Researcher: The target is a response regulator receiver protein from Sphingobacteriaceae.

Target sequence: MSKKIIVIEDNHDILDMIAYILEDEGYQVISSLNSEPLEDVENHKPNLILLDDWLPDSYGHDLCRELKASPATAHIPVLLISSVRNLQEIALECNADGFIRKPFDIEYLISTVRHHLDVKPLETSGH

Starting minibinder: QDIEEVMAIVRQIIDPIRYHNGLKSIKSDLEKAYRLLRDREIEQAQQLLDYLAERRERNRSVRRAIRALEILARMLRARAQ

Co-folded model of the target and the binder:
């Protein structure tokens, strides 16, 4: 069963790059330049959300906080991506499952995504 | 800034490509395409990238490098407009 990842990044070229890398790793990717897919997360049923912190319509850490506060979505791993110096503190405050600094290291991106997909309670009880 | 980020990603993909035998010339061509783009010789870089893509290389790192270089070319072309 192919894992599904929502990727939200407001830079078209960076989004293309991330989506290509993750698709090449075998994931199904839902990519968006804005937070719109998060309005319908329960329908998309993603296994992980990769979320830029600075978006044109909101801050990713605010969206992460909302996702973690809702019982319907709190179980979905959320990784923040940002260049801000205090990203670790922001990630802890919003209950993100992890973070990736920009400019990102590709192998770190791949391994971090794989890690959080492997340990989550499976959508996925498919042992 | 975004260009620098994509350029850094390109370096991460190209730098670890290891050769013996047939991949040395491919890495050399990827490096040339990067230098052409760094120097804003976009059409020359695109011609080289089209040549490399037509080879249908199966090596994952080479495929990723070509894609990343094409994204960089697109970004640079947009700024030249």
């Amino acid at each position: 069963m192919s894992k599904k990842i929502i990727v939200i990044e407001d830079n078209h070229d960076i989004l293309d790059m991330i989506a290509y890398i993750l698709e090449d790793e075998g994931y199904q990717v839902i990519s968006s330049l804005n937070s719109e897919p998060l309005e319908d997360v329960e329908n998309h049923k993603p296994n992980l959300i990769l979320l830029d912190d600075w978006l044109p319509d909101s801050y990713g850490h605010d969206l992460c906080r909302e996702l973690k506060a809702s019982p319907a979505t709190a179980h979905i791993p959320v990784l923040l991506i940002s260049s801000v110096r205090n990203l670790q503190e922001i990630a802890l405050e919003c209950n993100a499952d992890g973070f990736i600094r920009k400019p990102f290291d590709i192998e770190y991106l791949i391994s971090t995504v794989r890690h959080h997909l492997d340990v989550k309670p499976l959508e996925t009880s498919g042992h | 800034q975004d260009i620098e980020e994509v350029m850094a990603i390109v370096r991460q993909i190209i730098d670890p490509i290891r050769y013996h035998n047939g991949l040395k010339s491919i890495k050399s061509d990827l490096e040339k395409a990067y230098r052409l783009l760094r120097d804003r010789e976009i059409e020359q870089a695109q011609q080289l990238l089209d040549y490399l893509a037509e080879r249908r290389e199966r090596n994952r790192s080479v495929r990723r490098a070509i894609r990343a270089l094409e994204i960089l070319a697109r970004m640079l072309r947009a700024r030249a407009q």

Modeller: All structures and outcomes here are model predictions, untested by experiment.

Researcher: Binder R74, on helix 4, hydrogen-bonds to target H12 and forms salt bridges with D13 and D16. Before I put R74E on the order sheet, does it hurt binding?

Modeller: Yes, predicted binding suffers badly, and the mutant has no reliable docked position. Glutamate puts a negative charge beside the target's aspartates, probably turning attraction into repulsion. The starting design remains the current lead.

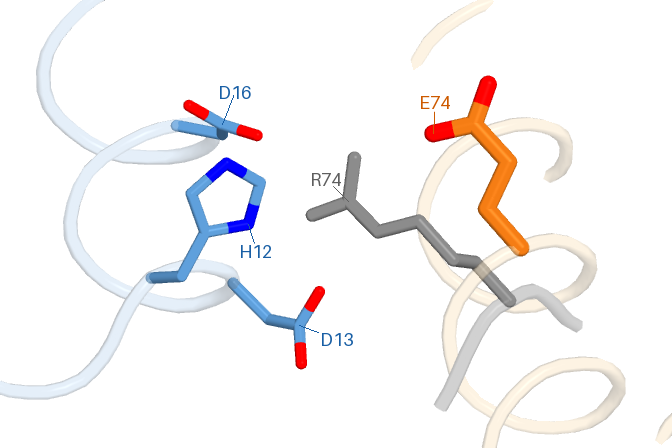
R74E near target H12, D13 and D16, with the old side chain gray, the new one orange and target residues blue. In every panel, a dashed line is a polar contact in that particular model; some don't hold up in repeat predictions, and the text doesn't count them.

Researcher: Binder R60, also on helix 4, lies against target D24, hydrogen-bonds to its backbone and pairs with the charges of D24 and E25. Does R60W compromise recognition?

Modeller: Yes, severely, in the prediction. The model cannot place this mutant with confidence. Tryptophan is bulky and uncharged, which likely makes it a poor partner for this acidic patch.

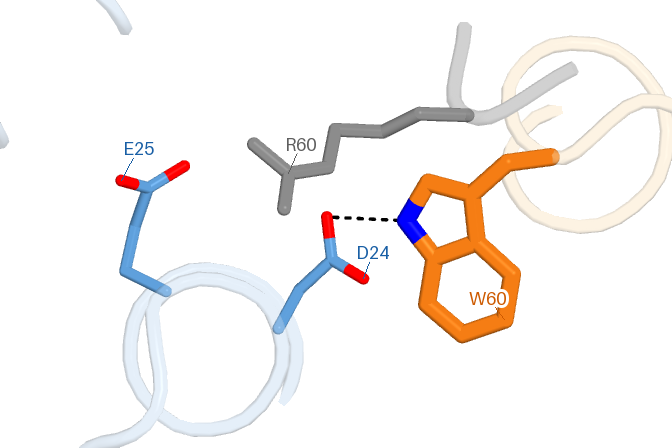
R60W beside target D24 and E25.

Researcher: Further along that helix, R64 rests on target Y20 and makes salt bridges to D24 and E25, while A68 touches M17. What's the effect of R64F with A68Y?

Modeller: Negative, and the predicted loss is large. F64 meets target Y20, I21 and D24 but has no salt bridges. Y68 contacts M17 and I21 and hydrogen-bonds to the M17 backbone. Meanwhile, helix 1 loses contacts with target N11, K102 and F104. The added bulk may shift the binder, though neither mutation can be blamed individually.

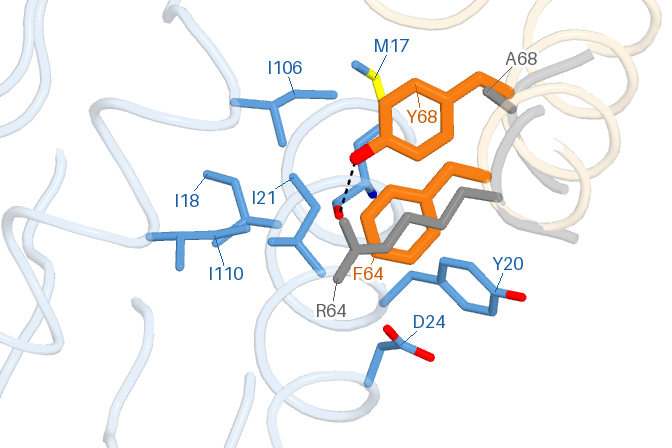
R64F and A68Y among target M17, Y20, I21 and D24.

Researcher: Binder K24, on helix 2, has no consistent contact with the target. If I order K24D, does binding suffer?

Modeller: No, it's predicted to be essentially neutral. The aspartate makes no lasting contact either, which probably explains why reversing this charge is tolerated. Some helix 1 contacts with target K102, P103 and D105 fade without apparent cost. The current lead stays.

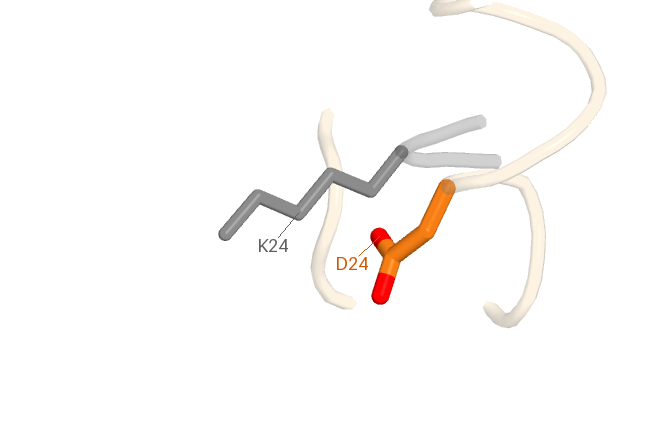
K24D on the binder, with no target residue near enough to draw.

Researcher: On helix 4, R63 forms a salt bridge with target D24, and M75 sits against D13. Is recognition compromised by R63K with M75Y?

Modeller: Yes, it's predicted to be much poorer, with no dependable binding arrangement. Lysine keeps the charge but has less reach, and tyrosine is bulkier and more rigid than methionine. Either could be responsible.

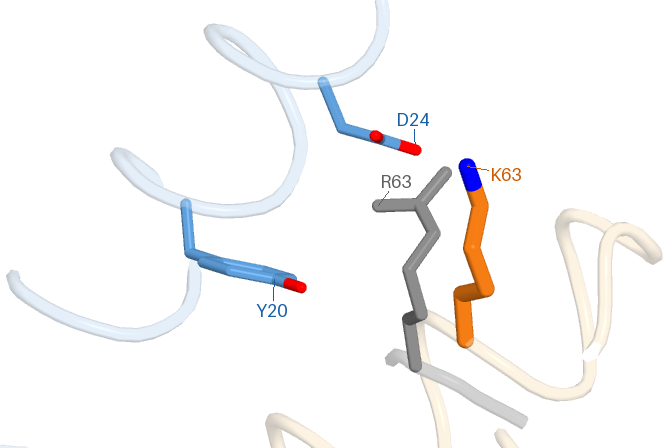
R63K near target Y20 and D24.

Researcher: Binder E5, on helix 1, touches target I14, K102 and P103, and R74 engages H12, D13 and D16. What does E5Y with R74K do?

Modeller: Negative, strongly so in the model, which finds no convincing complex. Tyrosine may crowd its neighbours, or lysine may fail to reproduce arginine's spread of hydrogen bonds. This mutant can't separate those explanations.

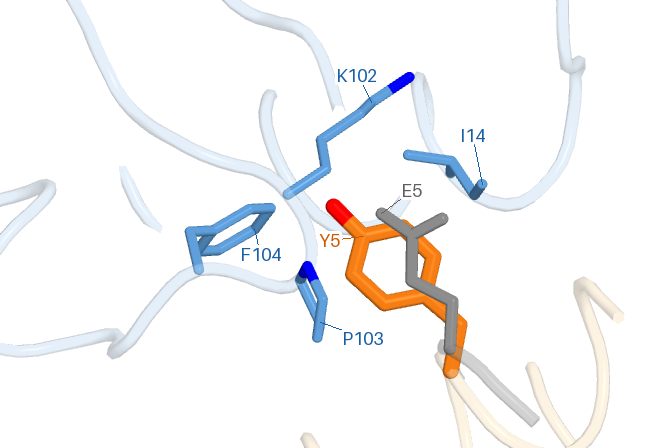
E5Y beside target I14, K102, P103 and F104.

Researcher: Binder Q12, on helix 1, hydrogen-bonds to the backbone of target F104 and I106 and lies against D105 and I106. Y19, in a binder loop, has no regular partner. Before I order Q12A with Y19R, do they hurt binding?

Modeller: Yes, predicted binding suffers. A12 only grazes F104, and R19 finds no stable contact. Binder V6 and A8 pick up target I14 and P103, but E5, R60 and R64 each lose some contact. Alanine's inability to make side-chain hydrogen bonds is a plausible cause, although Y19R may contribute.

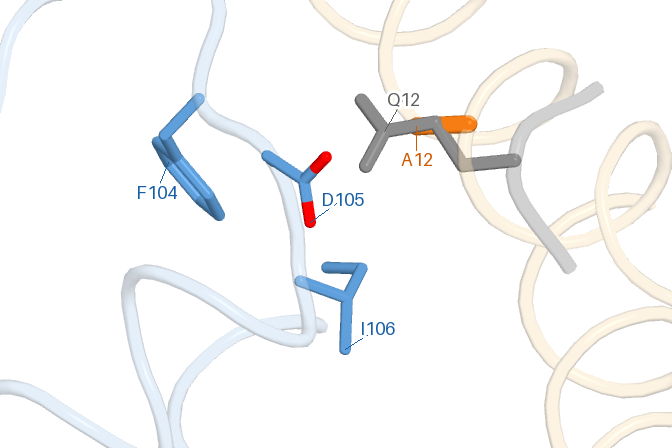
Q12A next to target F104, D105 and I106.

Researcher: Back to binder A68, against target M17. Does A68R compromise recognition?

Modeller: Yes, the predicted damage is heavy, and the binder's placement becomes uncertain. A long, charged side chain probably fits poorly against this largely nonpolar spot. The tyrosine mutant is also consistent with limited room here.

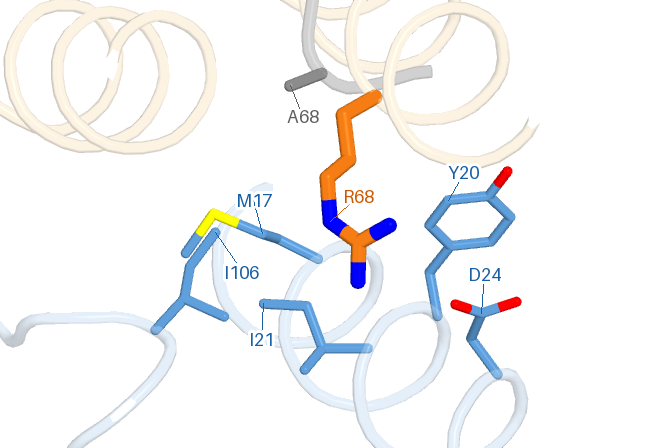
A68R among target M17, Y20, I21, D24 and I106.

Researcher: Binder R60 pairs with target D24 and E25. What's the verdict on R60H?

Modeller: Negative: a plain drop in predicted binding, though milder than with tryptophan. H60 still touches and hydrogen-bonds to D24, but the salt bridges go, as does the one from binder R63 to D24. Histidine is shorter and mostly neutral, so both replacements suggest this position needs arginine's charge and reach.

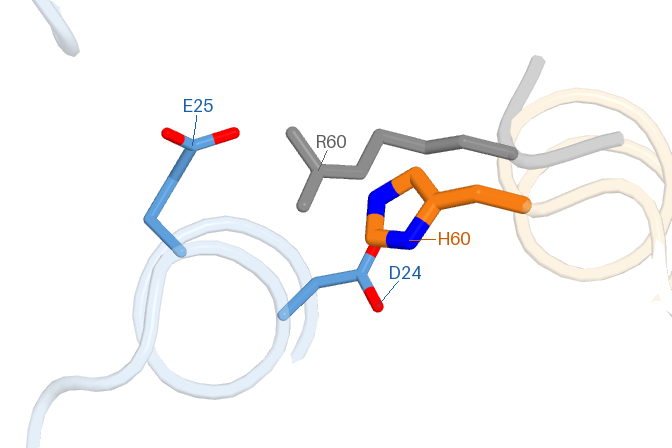
R60H beside target D24 and E25.

Researcher: Binder I9, on helix 1, nestles against target M17, F104 and I106. Before I9Q goes on the order sheet, does it hurt binding?

Modeller: No, it's predicted to help greatly, and this mutant becomes the current lead. Q9 contacts target I14, M17, P103 and F104 and hydrogen-bonds to the F104 backbone. Glutamine seems to keep useful packing while satisfying a backbone group that isoleucine cannot.

The neighbours adjust too. Binder E5 gains a hydrogen bond to target N11 and a salt bridge to K102, though it also approaches the like-charged E9. Binder D2 loses its hold on N11.

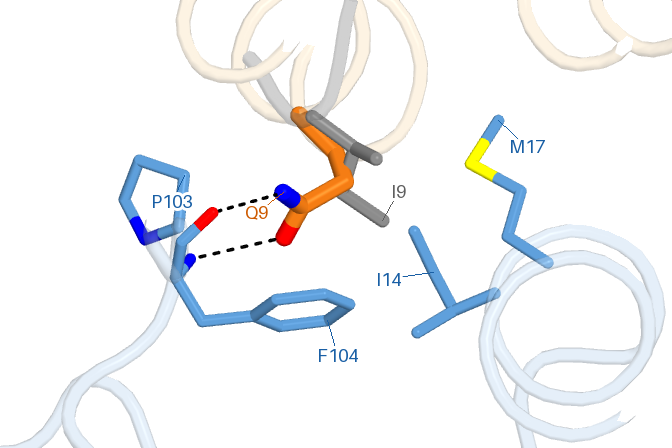
I9Q with target I14, M17, P103 and F104, the old binder superimposed on the new pose.

Researcher: In the current lead, binder Q12 touches target P103 and F104, and its neighbour I13 touches I106. Does Q12S with I13F compromise recognition?

Modeller: No, predicted recognition improves, so both mutations join I9Q in the current lead. S12 hydrogen-bonds to the F104 backbone, while F13 spans target M17, I21 and I106. Binder R60 gains a salt bridge to D24, although R64 and A68 ease away from I106 and M17, respectively. Serine offers a hydroxyl that alanine lacked, and the ring plausibly fills the hydrophobic patch better, but I can't divide the credit.

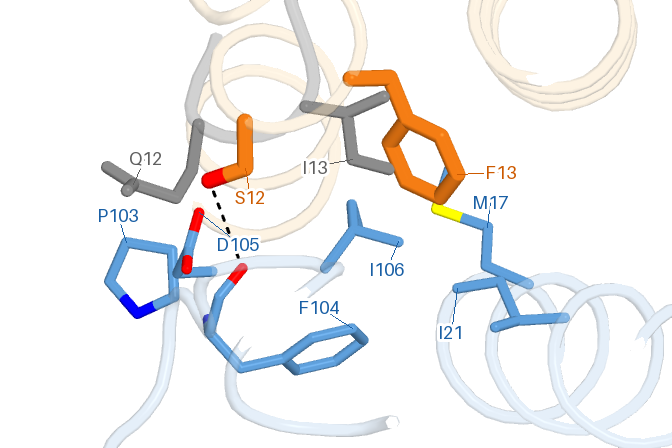
Q12S and I13F near target M17, I21, P103, F104 and I106.

Researcher: Binder E5 now engages target N11, I14 and K102, close to E9, and F13 covers M17, I21 and I106. What's the effect of E5D with F13W?

Modeller: Negative, by a wide predicted margin. D5 only skims N11 and I14, without the hydrogen bond or the K102 salt bridge. W13 keeps phenylalanine's partners. Binder V10 and R64 gain nonpolar contacts, while R74 loses its bond to target H12. Aspartate looks too short, though the larger ring could also disturb the fit.

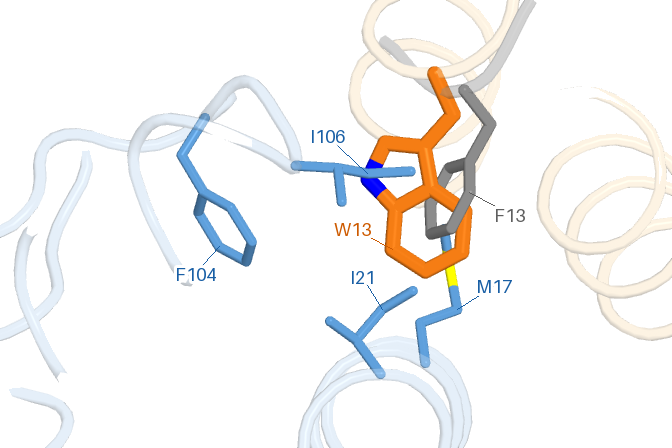
F13W against target M17, I21, F104 and I106.

Researcher: On helix 4, R64 still meets target Y20, D24 and E25, whereas A73 has no persistent contact. If I order R64Y with A73L, does binding suffer?

Modeller: No, the prediction is essentially neutral, and the current lead stands. Y64 lies against target Y20, I21, D24 and I106 and hydrogen-bonds to D24 and E25. L73 stays out of the interface. Binder S12 and F13 gain contacts along the target's P103 to D105 loop, but R60 loses its salt bridge to D24 and R74 its bond to H12. The gains and losses may cancel.

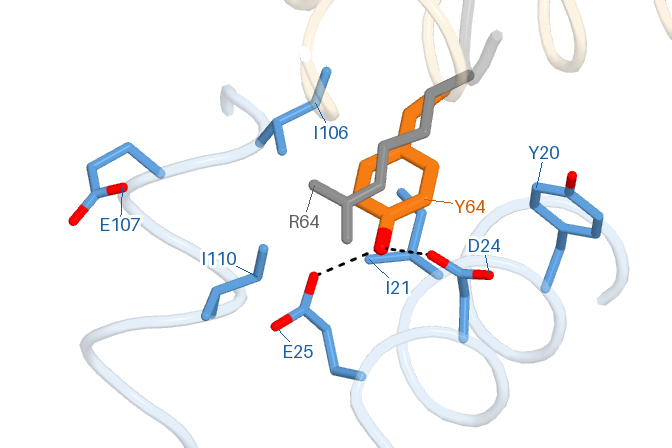
R64Y among target Y20, I21, D24, E25 and I106.

Researcher: Binder I3, on helix 1, makes no sustained contact, and A68 now just brushes target M17. Does I3V with A68G compromise recognition?

Modeller: Yes, predicted recognition is weaker. V3 remains uninvolved, and G68 still only brushes M17. Binder R64 reaches target I106 and R74 loses H12, but the contacts explain little. Glycine may loosen the helix, or valine may weaken the binder's own packing.

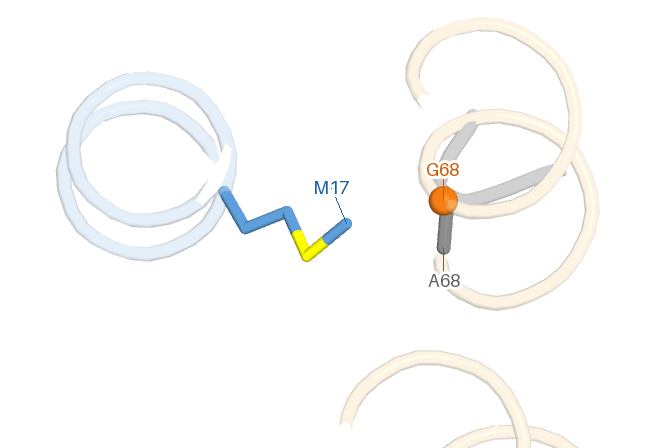
A68G beside target M17.

Researcher: Take binder R64 again, resting on target Y20 and paired with D24 and E25. What does R64K do?

Modeller: Negative, with a large predicted loss. Yet K64 keeps those interactions and adds target I21, I106 and I110. On helix 1, V10, S12 and F13 gain contacts, but A8 loses target P103, Q9 loses M17, and S12 loses its hydrogen bond to F104. The local contacts don't explain the drop; the disturbance of helix 1 might. Keeping the charge is apparently not enough.

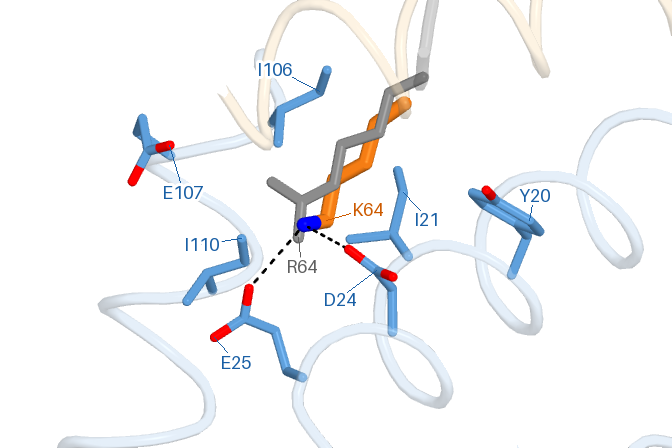
R64K among target Y20, I21, D24, E25, I106 and I110.

Researcher: Binder D2, at the start of helix 1, has only a faint contact with target N11. Before I order D2K, does it hurt binding?

Modeller: Yes, predicted binding suffers badly. K2 merely grazes target D10 and N11, so the contacts don't account for it. One possibility is that a helix's first turn favors aspartate over a positive charge.

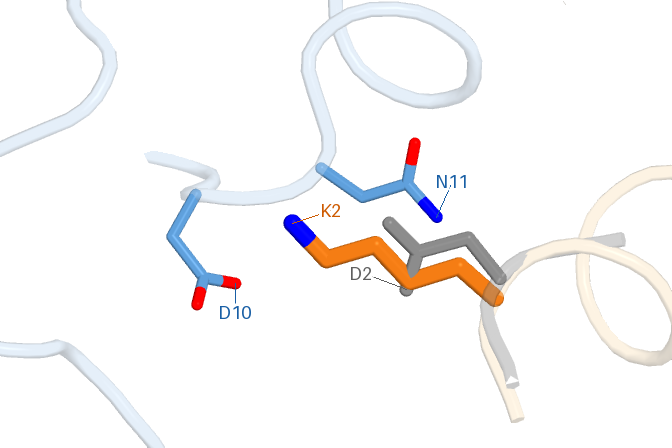
D2K near target D10 and N11.

Researcher: Does R64Y alone compromise recognition, given arginine's contacts with target Y20, D24 and E25?

Modeller: No, predicted recognition is about unchanged, so the current lead keeps arginine. Y64 again hydrogen-bonds to D24 and E25 and contacts Y20, I21 and I106, with the same gains and losses elsewhere as before. A73L therefore seems to matter little. Tyrosine's hydroxyl and packing may compensate for the missing charge. Phenylalanine lacks that hydroxyl, but it came with A68Y, so that comparison is inconclusive.

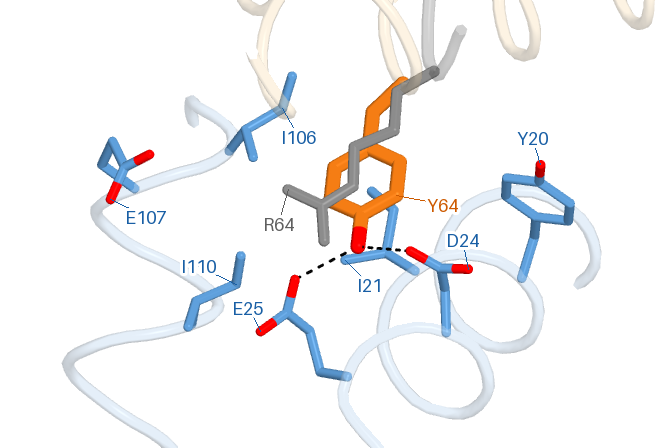
R64Y alone, with target Y20, I21, D24, E25 and I106.

Researcher: Which design comes out best overall?

Modeller: The one carrying I9Q, Q12S and I13F. It is predicted to bind far better than the start, and its modelled interface is confident.

Final sequence: QDIEEVMAQVRSFIDPIRYHNGLKSIKSDLEKAYRLLRDREIEQAQQLLDYLAERRERNRSVRRAIRALEILARMLRARAQ

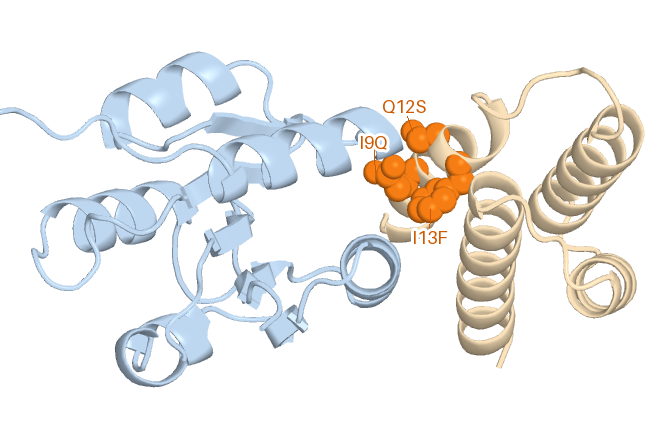
The final complex, with the target pale blue, the binder pale orange and side chains that differ from the start as orange spheres.

Researcher: What does this target want from a binder?

Modeller: On helix 1, the predictions favor polar side chains that hydrogen-bond to the target's F104 backbone: glutamine at 9, the clearest single gain, and serine at 12. The serine is supported only together with phenylalanine at 13, which covers target M17, I21 and I106. Glutamate at 5 reaches target N11 and K102, and aspartate at 2 is preferred to lysine despite its slight contact.

On helix 4, they favor arginines facing the target's acidic residues: R60, R63 and R64 toward D24 and E25, and R74 toward D13 and D16. Tyrosine serves about equally at 64. Binder R67 rests on target Y20, I71 on D13, D16 and M17, and M75 on D13. Alanine is preferred at 68, since mutants with larger residues or glycine all fare worse.

The predictions argue against a negative charge at 74, tryptophan or histidine at 60, and lysine at 64. Lysine at 63 or 74, aspartate or tyrosine at 5, tryptophan at 13 and tyrosine at 75 are also suspect, though each appears only alongside another mutation.